The target is the bacterial putative nitroreductase TM1586 domain-containing protein, possibly just one domain of it. The binding site is built mostly from loops, with some helix and strand, and mixes hydrophobic patches with basic side chains. All structures and binding effects described here come from computation, and none has been measured.

Target sequence: MIEKRHTVRKYLDQPLDMALVDLLNDRIKQNNELYNLTFKLVTNESDGLSSLAKIMSNNTIQNYIVLAGKECSSLDEKIGYCGADLILYAQSLGLNTWWCGGMFNGKNALKHLDDKDVRVNGVIVIGYGKTQGVPHKSKTADQISHYQGVVPDWFNAGIKALLLAPSALNRQPYIVNGVGNKVSFKVKSGPLSQVDLGIGKYFFEFGAGKSNFEWS

The starting minibinder has 63 residues and two helices: LHLTPMEGIMLKDALPIIPEIIQDYKNDLKEIKNSKDGEKEKKEKRKEALERYISDMQSLFSV

Each design adds mutations to the working design, meaning the best so far, and is compared with it.

The first design, E7D/D13H/V63I, is expected to be a weaker binder. In the binder's first helix, Glu7 hydrogen-bonds to target Ser50 and rests against Leu52 and Met103, whereas the shorter Asp only bonds to the Met103 backbone. His13 keeps the contact with target Pro191, and the C-terminal Ile63 reaches further, to target Gly101, Leu192 and Ile199, apparently without making up the loss.

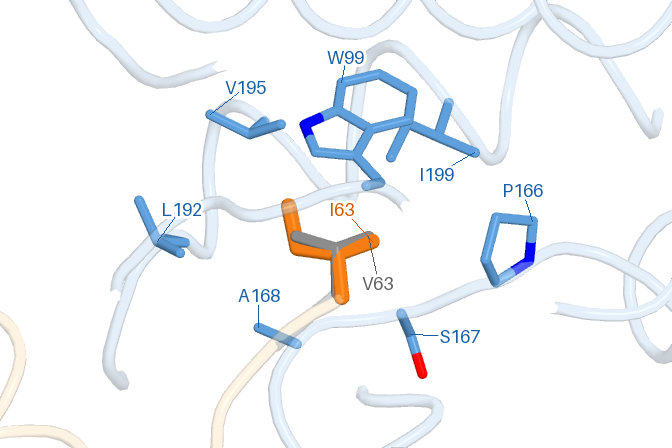
V63I near target Trp99, Leu192 and Ile199, with the old side chain gray, the new one orange and target residues blue. Here and below, any dashes link polar atoms that lie close in one sampled model; some don't hold up in repeat predictions, and the text doesn't count them.

E7A/Q58H/S62A is expected to reduce affinity sharply. No reliable binding arrangement emerges. The replaced side chains hydrogen-bonded to the target's Ser50, Arg9 and Trp98, respectively, and alanine cannot supply such bonds.

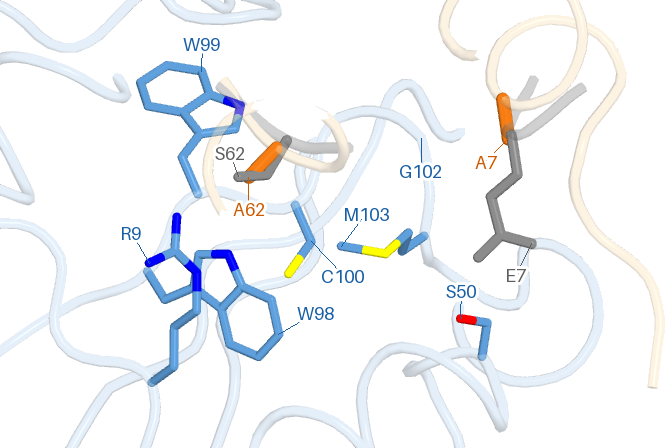
S62A and E7A near target Ser50, Trp98 and Met103.

With T4N/S62D, predicted affinity is essentially unchanged. In the binder's N-terminal loop, Asn4 keeps threonine's bond to the target's Gly102 backbone and adds one to Phe104. In the C-terminal loop, Asp62 gains a salt bridge to target Arg9. Losses elsewhere, including binder Ser59's bond to Arg9, may offset these gains, and neither mutation is kept.

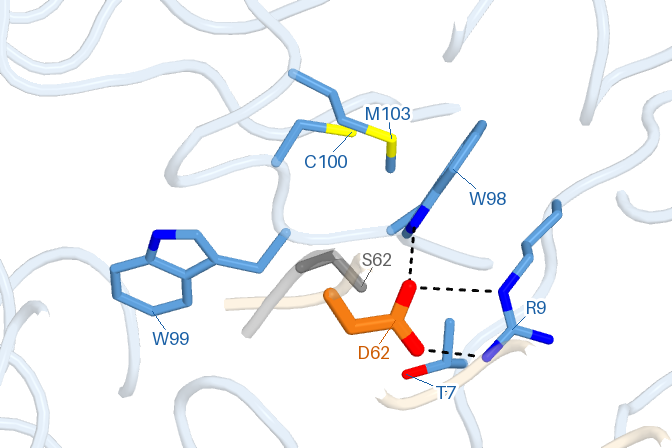
S62D beside target Arg9 and Trp98.

E7S/Q58E/S62V is expected to be a far weaker binder. Its placement on the target is too uncertain to read. Serine lacks the reach of binder Glu7, and valine lacks the hydroxyl that binder Ser62 offers target Trp98, so either could contribute.

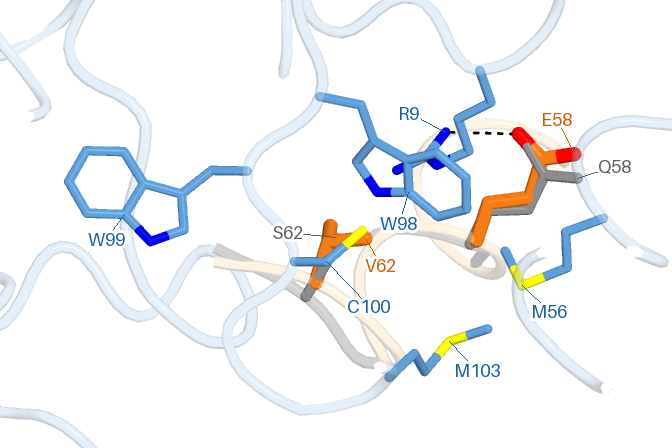
S62V and Q58E near target Arg9, Met56 and Trp98.

R52Q/S55D/S62D is expected to enhance affinity, and becomes the working design. In the binder's second helix, Arg52 only grazed the target, while Gln52 hydrogen-bonds to the backbone of target Pro135. Binder Asp55 turns serine's hydrogen bond with target Arg9 into a salt bridge and leans on Val134, and binder Asp62 also pairs with Arg9. Removing a positive charge and adding carboxylates plausibly suits this basic region, though S62D brought no net gain alongside T4N.

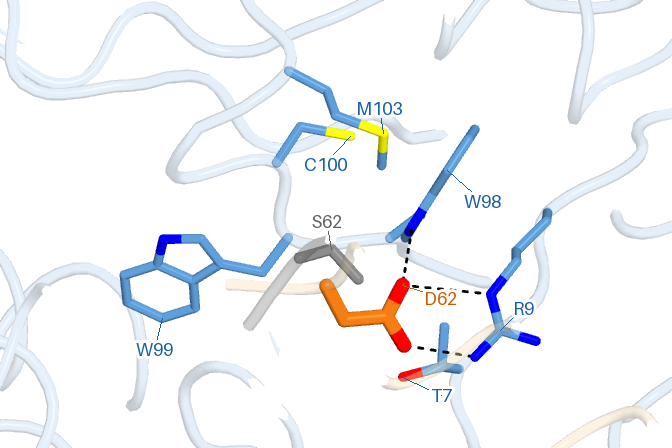
S62D with target Thr7, Arg9 and Trp98.

D13H/A14S is expected to be a stronger binder, so both mutations carry forward. In the first helix, His13 sits against target Pro191 as Asp did, and Ser14 only brushes target Leu169 as Ala did. A ring may suit proline better than a carboxylate does, but the contacts don't explain the gain, and D13H was also in the weaker first design.

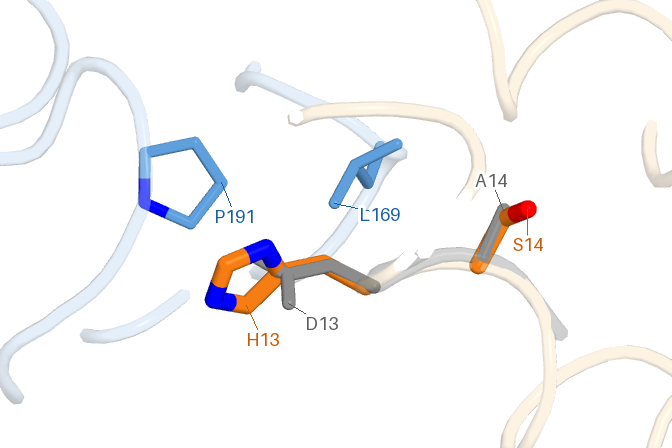
D13H and A14S near target Leu169 and Pro191.

Q58R/S59A/F61Q is expected to reduce affinity greatly. Binder Arg58 loses glutamine's hydrogen bond to target Arg9 and brings a positive charge close to target Lys10. Binder Phe61 covered target Leu52, Met56 and Met103, but Gln reaches only Met103, while position 59 stays marginal. Charge repulsion and lost hydrophobic burial are both plausible costs.

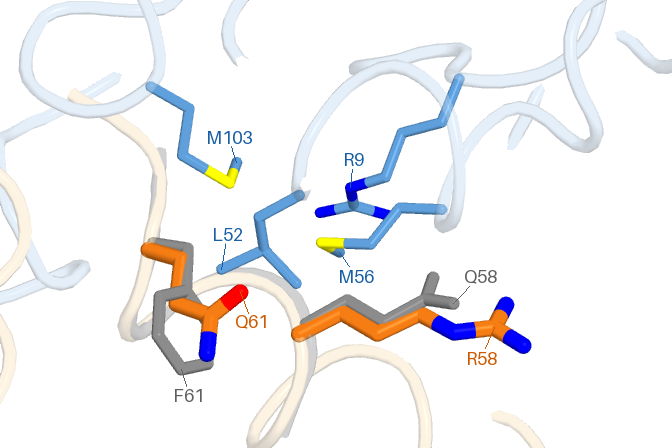
Q58R and F61Q near target Arg9, Leu52, Met56 and Met103.

For L1V/H13Q/F61L, the expectation is a much weaker binder. The complex is not modelled with any certainty. The mutations shrink the side chain on target Ser51 and remove rings from Pro191 and the Leu52 patch, so poorer surface coverage is a possible cause.

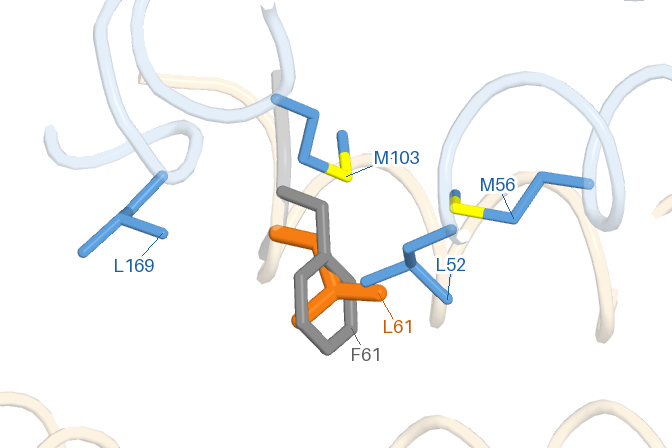
F61L near target Leu52, Met56 and Met103.

L60N/D62E is expected to be a weaker binder. Binder Glu62 preserves aspartate's bonds to target Arg9, Trp98 and Leu169, and position 60 hardly meets the target either way. The contacts leave the drop unexplained, although asparagine favors a helix less than leucine does.

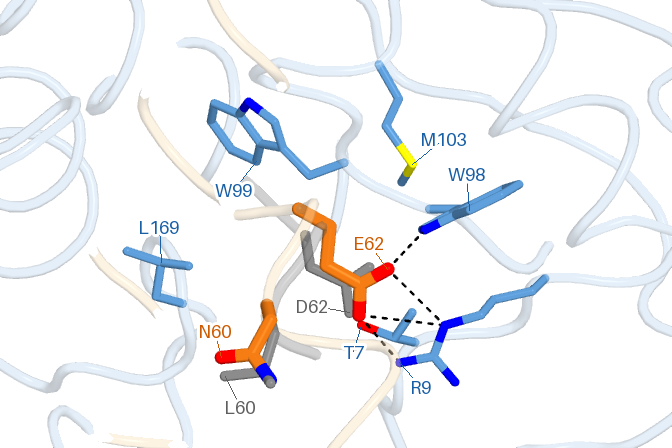
D62E and L60N near target Arg9, Trp98 and Leu169.

Q52V/Q58M is expected to reduce affinity. Binder Val52 touches target Lys137 but gives up the bond to the Pro135 backbone. Binder Met58 still lies against target Arg9 and Met56, without hydrogen-bonding to Arg9. This suggests that one or both glutamine amides offer more than bulk.

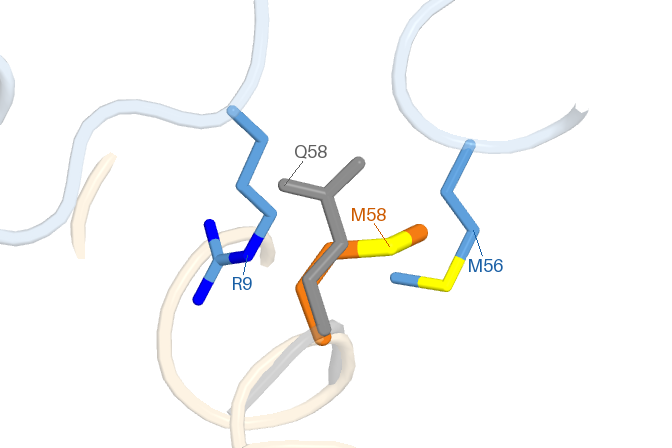
Q58M beside target Arg9 and Met56.

F61I/V63F is expected to be a far weaker binder. Neither new residue holds a stable contact, and binder Asp62 between them loses its bonds to target Arg9 and Trp98. Binder Val63 had nestled against target Trp99, Pro166, Ser167 and Ala168. Phenylalanine may be too large there, or isoleucine a poor substitute for the ring at 61.

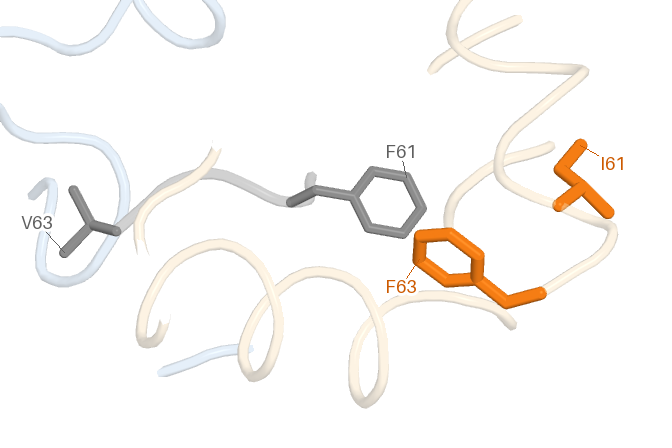
V63F and F61I, with the old binder laid onto the new pose.

L1F/T4N/M10F is expected to enhance affinity, making it the new working design. Binder Phe1 extends leucine's contact with target Ser51 to Leu52 and Ile55. In the first helix, Phe10 keeps methionine's hold on target Leu169 and Leu192 and adds Gly102 and Pro191, while binder Asn4 again bonds to the Gly102 and Phe104 backbone. The broad rings probably bury more nonpolar surface, though no mutation can be credited alone.

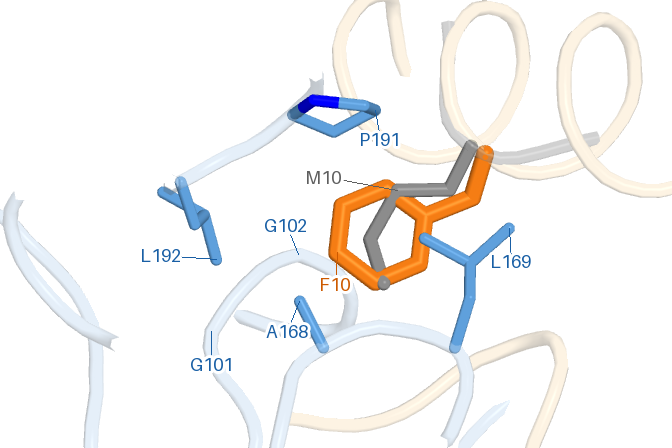
M10F among target Gly102, Leu169, Pro191 and Leu192.

F10I/E51Y/D62W is expected to reduce affinity severely. No dependable bound structure results. Binder Glu51 was peripheral, so likelier causes are the loss of binder Phe10's ring and the exchange of a small acid for bulky tryptophan beside target Arg9.

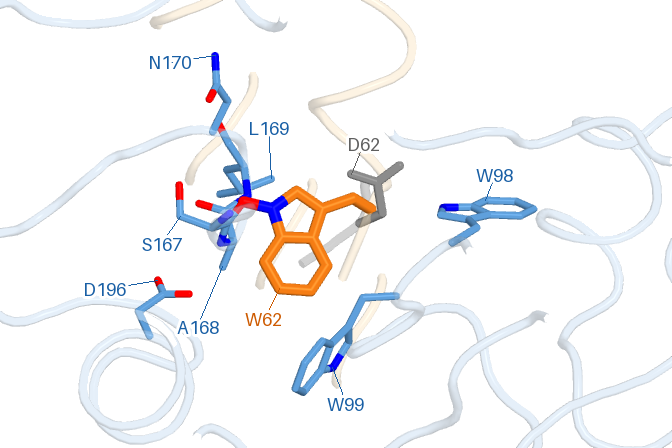
D62W near target Trp98, Trp99 and Leu169.

M6E/E7D is expected to give a much weaker binder. Binder Met6 lay on target Gly102, with Glu7 reaching Ser50, but neither replacement stays in contact, and binder Phe1 and Asn4 lose contacts too. Short or newly charged side chains may fit this largely nonpolar surface poorly.

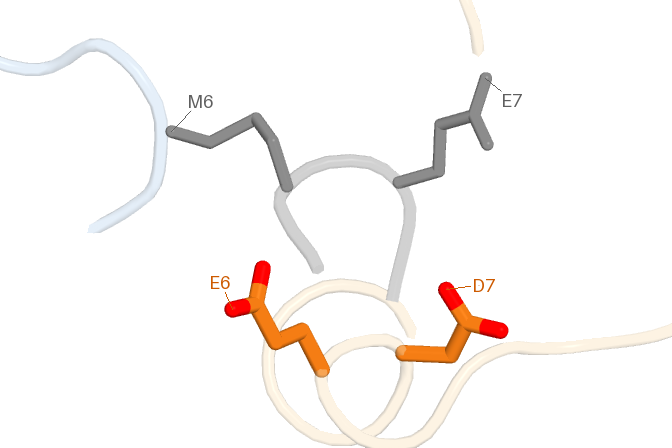
E7D and M6E, with the old binder laid onto the new pose.

D56E/V63I is expected to lower affinity substantially. Binder Asp56 paired with target Lys137, and Val63 bonded to Trp99 backbone to backbone. Both replacements lose steady contact, and binder Asp24's salt bridge to Lys137 goes too. Each adds only a methylene, suggesting a tight fit, although Ile63 was accommodated in the first design.

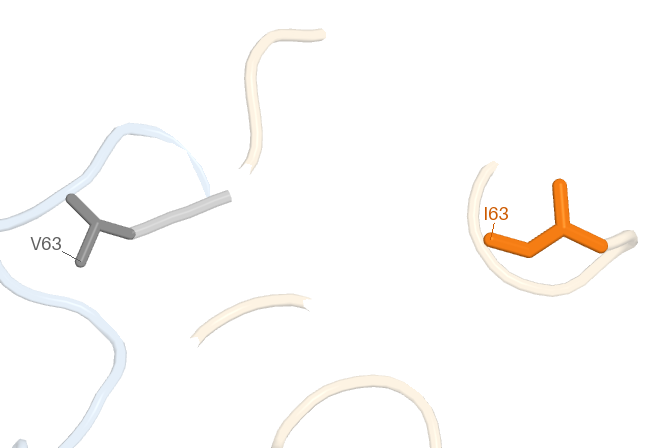
V63I, with the old binder laid onto the new pose.

F1I/E7Q/D62E is expected to be a markedly weaker binder. Binder Ile1 no longer holds the target's Ser51, Leu52 and Ile55, and Gln7 shifts from Ser50, Leu52 and Met103 to Gly102. Binder Glu62 keeps aspartate's contacts, so the N-terminal changes are the more visible suspects.

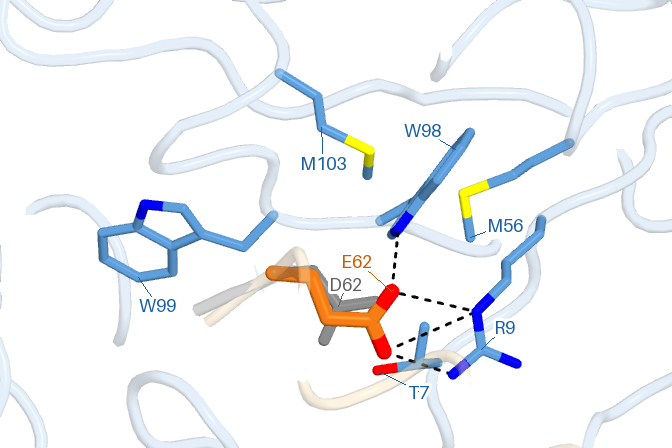
D62E near target Arg9, Trp98 and Trp99.

D24N/D28E/V63A is expected to reduce affinity steeply. Where the binder sits is left unresolved. Neutral Asn24 cannot form a salt bridge with target Lys137, and Ala63 offers less surface to target Trp99, so either may matter. Binder Asp28 was only at the fringe.

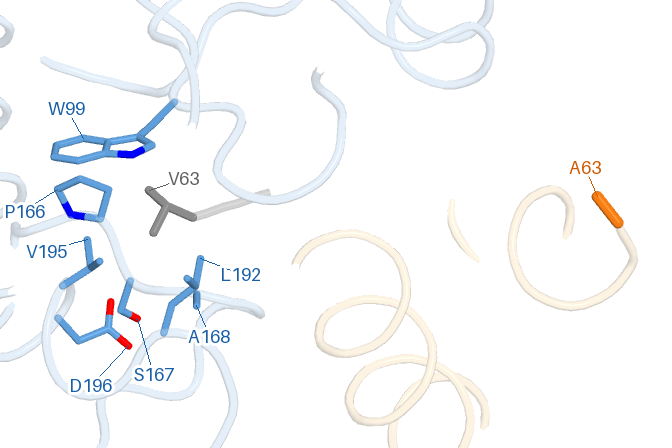
V63A near target Trp99, Ser167 and Ala168, with the variant laid onto the earlier design's pose.

E7T/Q58L/S59N is expected to be a far weaker binder. Binder Thr7 trades glutamate's contacts for a bond to the target's Gly102 backbone, and binder Phe1 slips off Leu52 and Ile55. Binder Leu58 keeps glutamine's packing but cannot hydrogen-bond to target Arg9. The formerly marginal position 59 now makes such a bond, apparently without compensating.

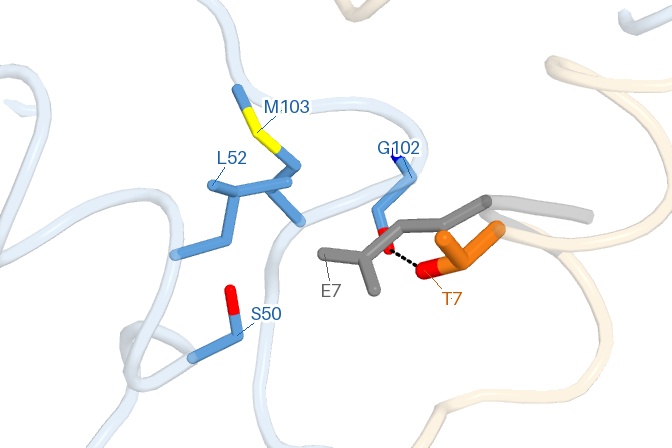
E7T near target Ser50, Leu52, Gly102 and Met103.

The best design overall carries L1F/T4N/M10F/D13H/A14S/R52Q/S55D/S62D. It has a confidently modelled interface and is expected to be a much stronger binder than the starting one.

Final sequence: FHLNPMEGIFLKHSLPIIPEIIQDYKNDLKEIKNSKDGEKEKKEKRKEALEQYIDDMQSLFDV

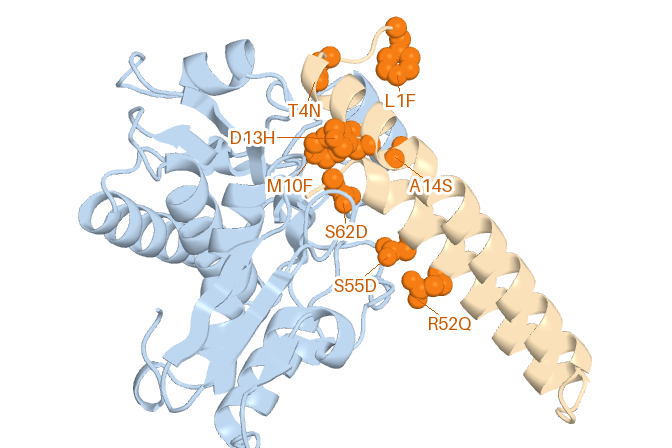
The final complex, with the target pale blue, the binder pale orange and side chains that differ from the start as orange spheres.

Because mutations always came in groups, the preferences at single positions are inferences. On the hydrophobic surfaces, the predictions favor aromatic rings: binder Phe1 on target Leu52 and Ile55, Phe10 on Leu169, Pro191 and Leu192, and Phe61 on Leu52 and Met103. Nearby, they favor binder Glu7 to reach target Ser50, with Asn4 and Met6 against the Gly102 loop and His13 on Pro191.

Around the basic residues, they favor acids and amides: binder Asp55, Asp62 and Gln58 at target Arg9, Asp24 and Asp56 at Lys137, and Gln52 at the Pro135 backbone. The binder's tail does best ending in Val63, with its backbone paired to target Trp99.

The predictions argue against a positive charge or a purely nonpolar side chain at binder position 58, against replacing Glu7 or Phe61, and against resizing Val63. Even swapping Asp for Glu at 56 or 62 appears only in designs predicted to bind more weakly.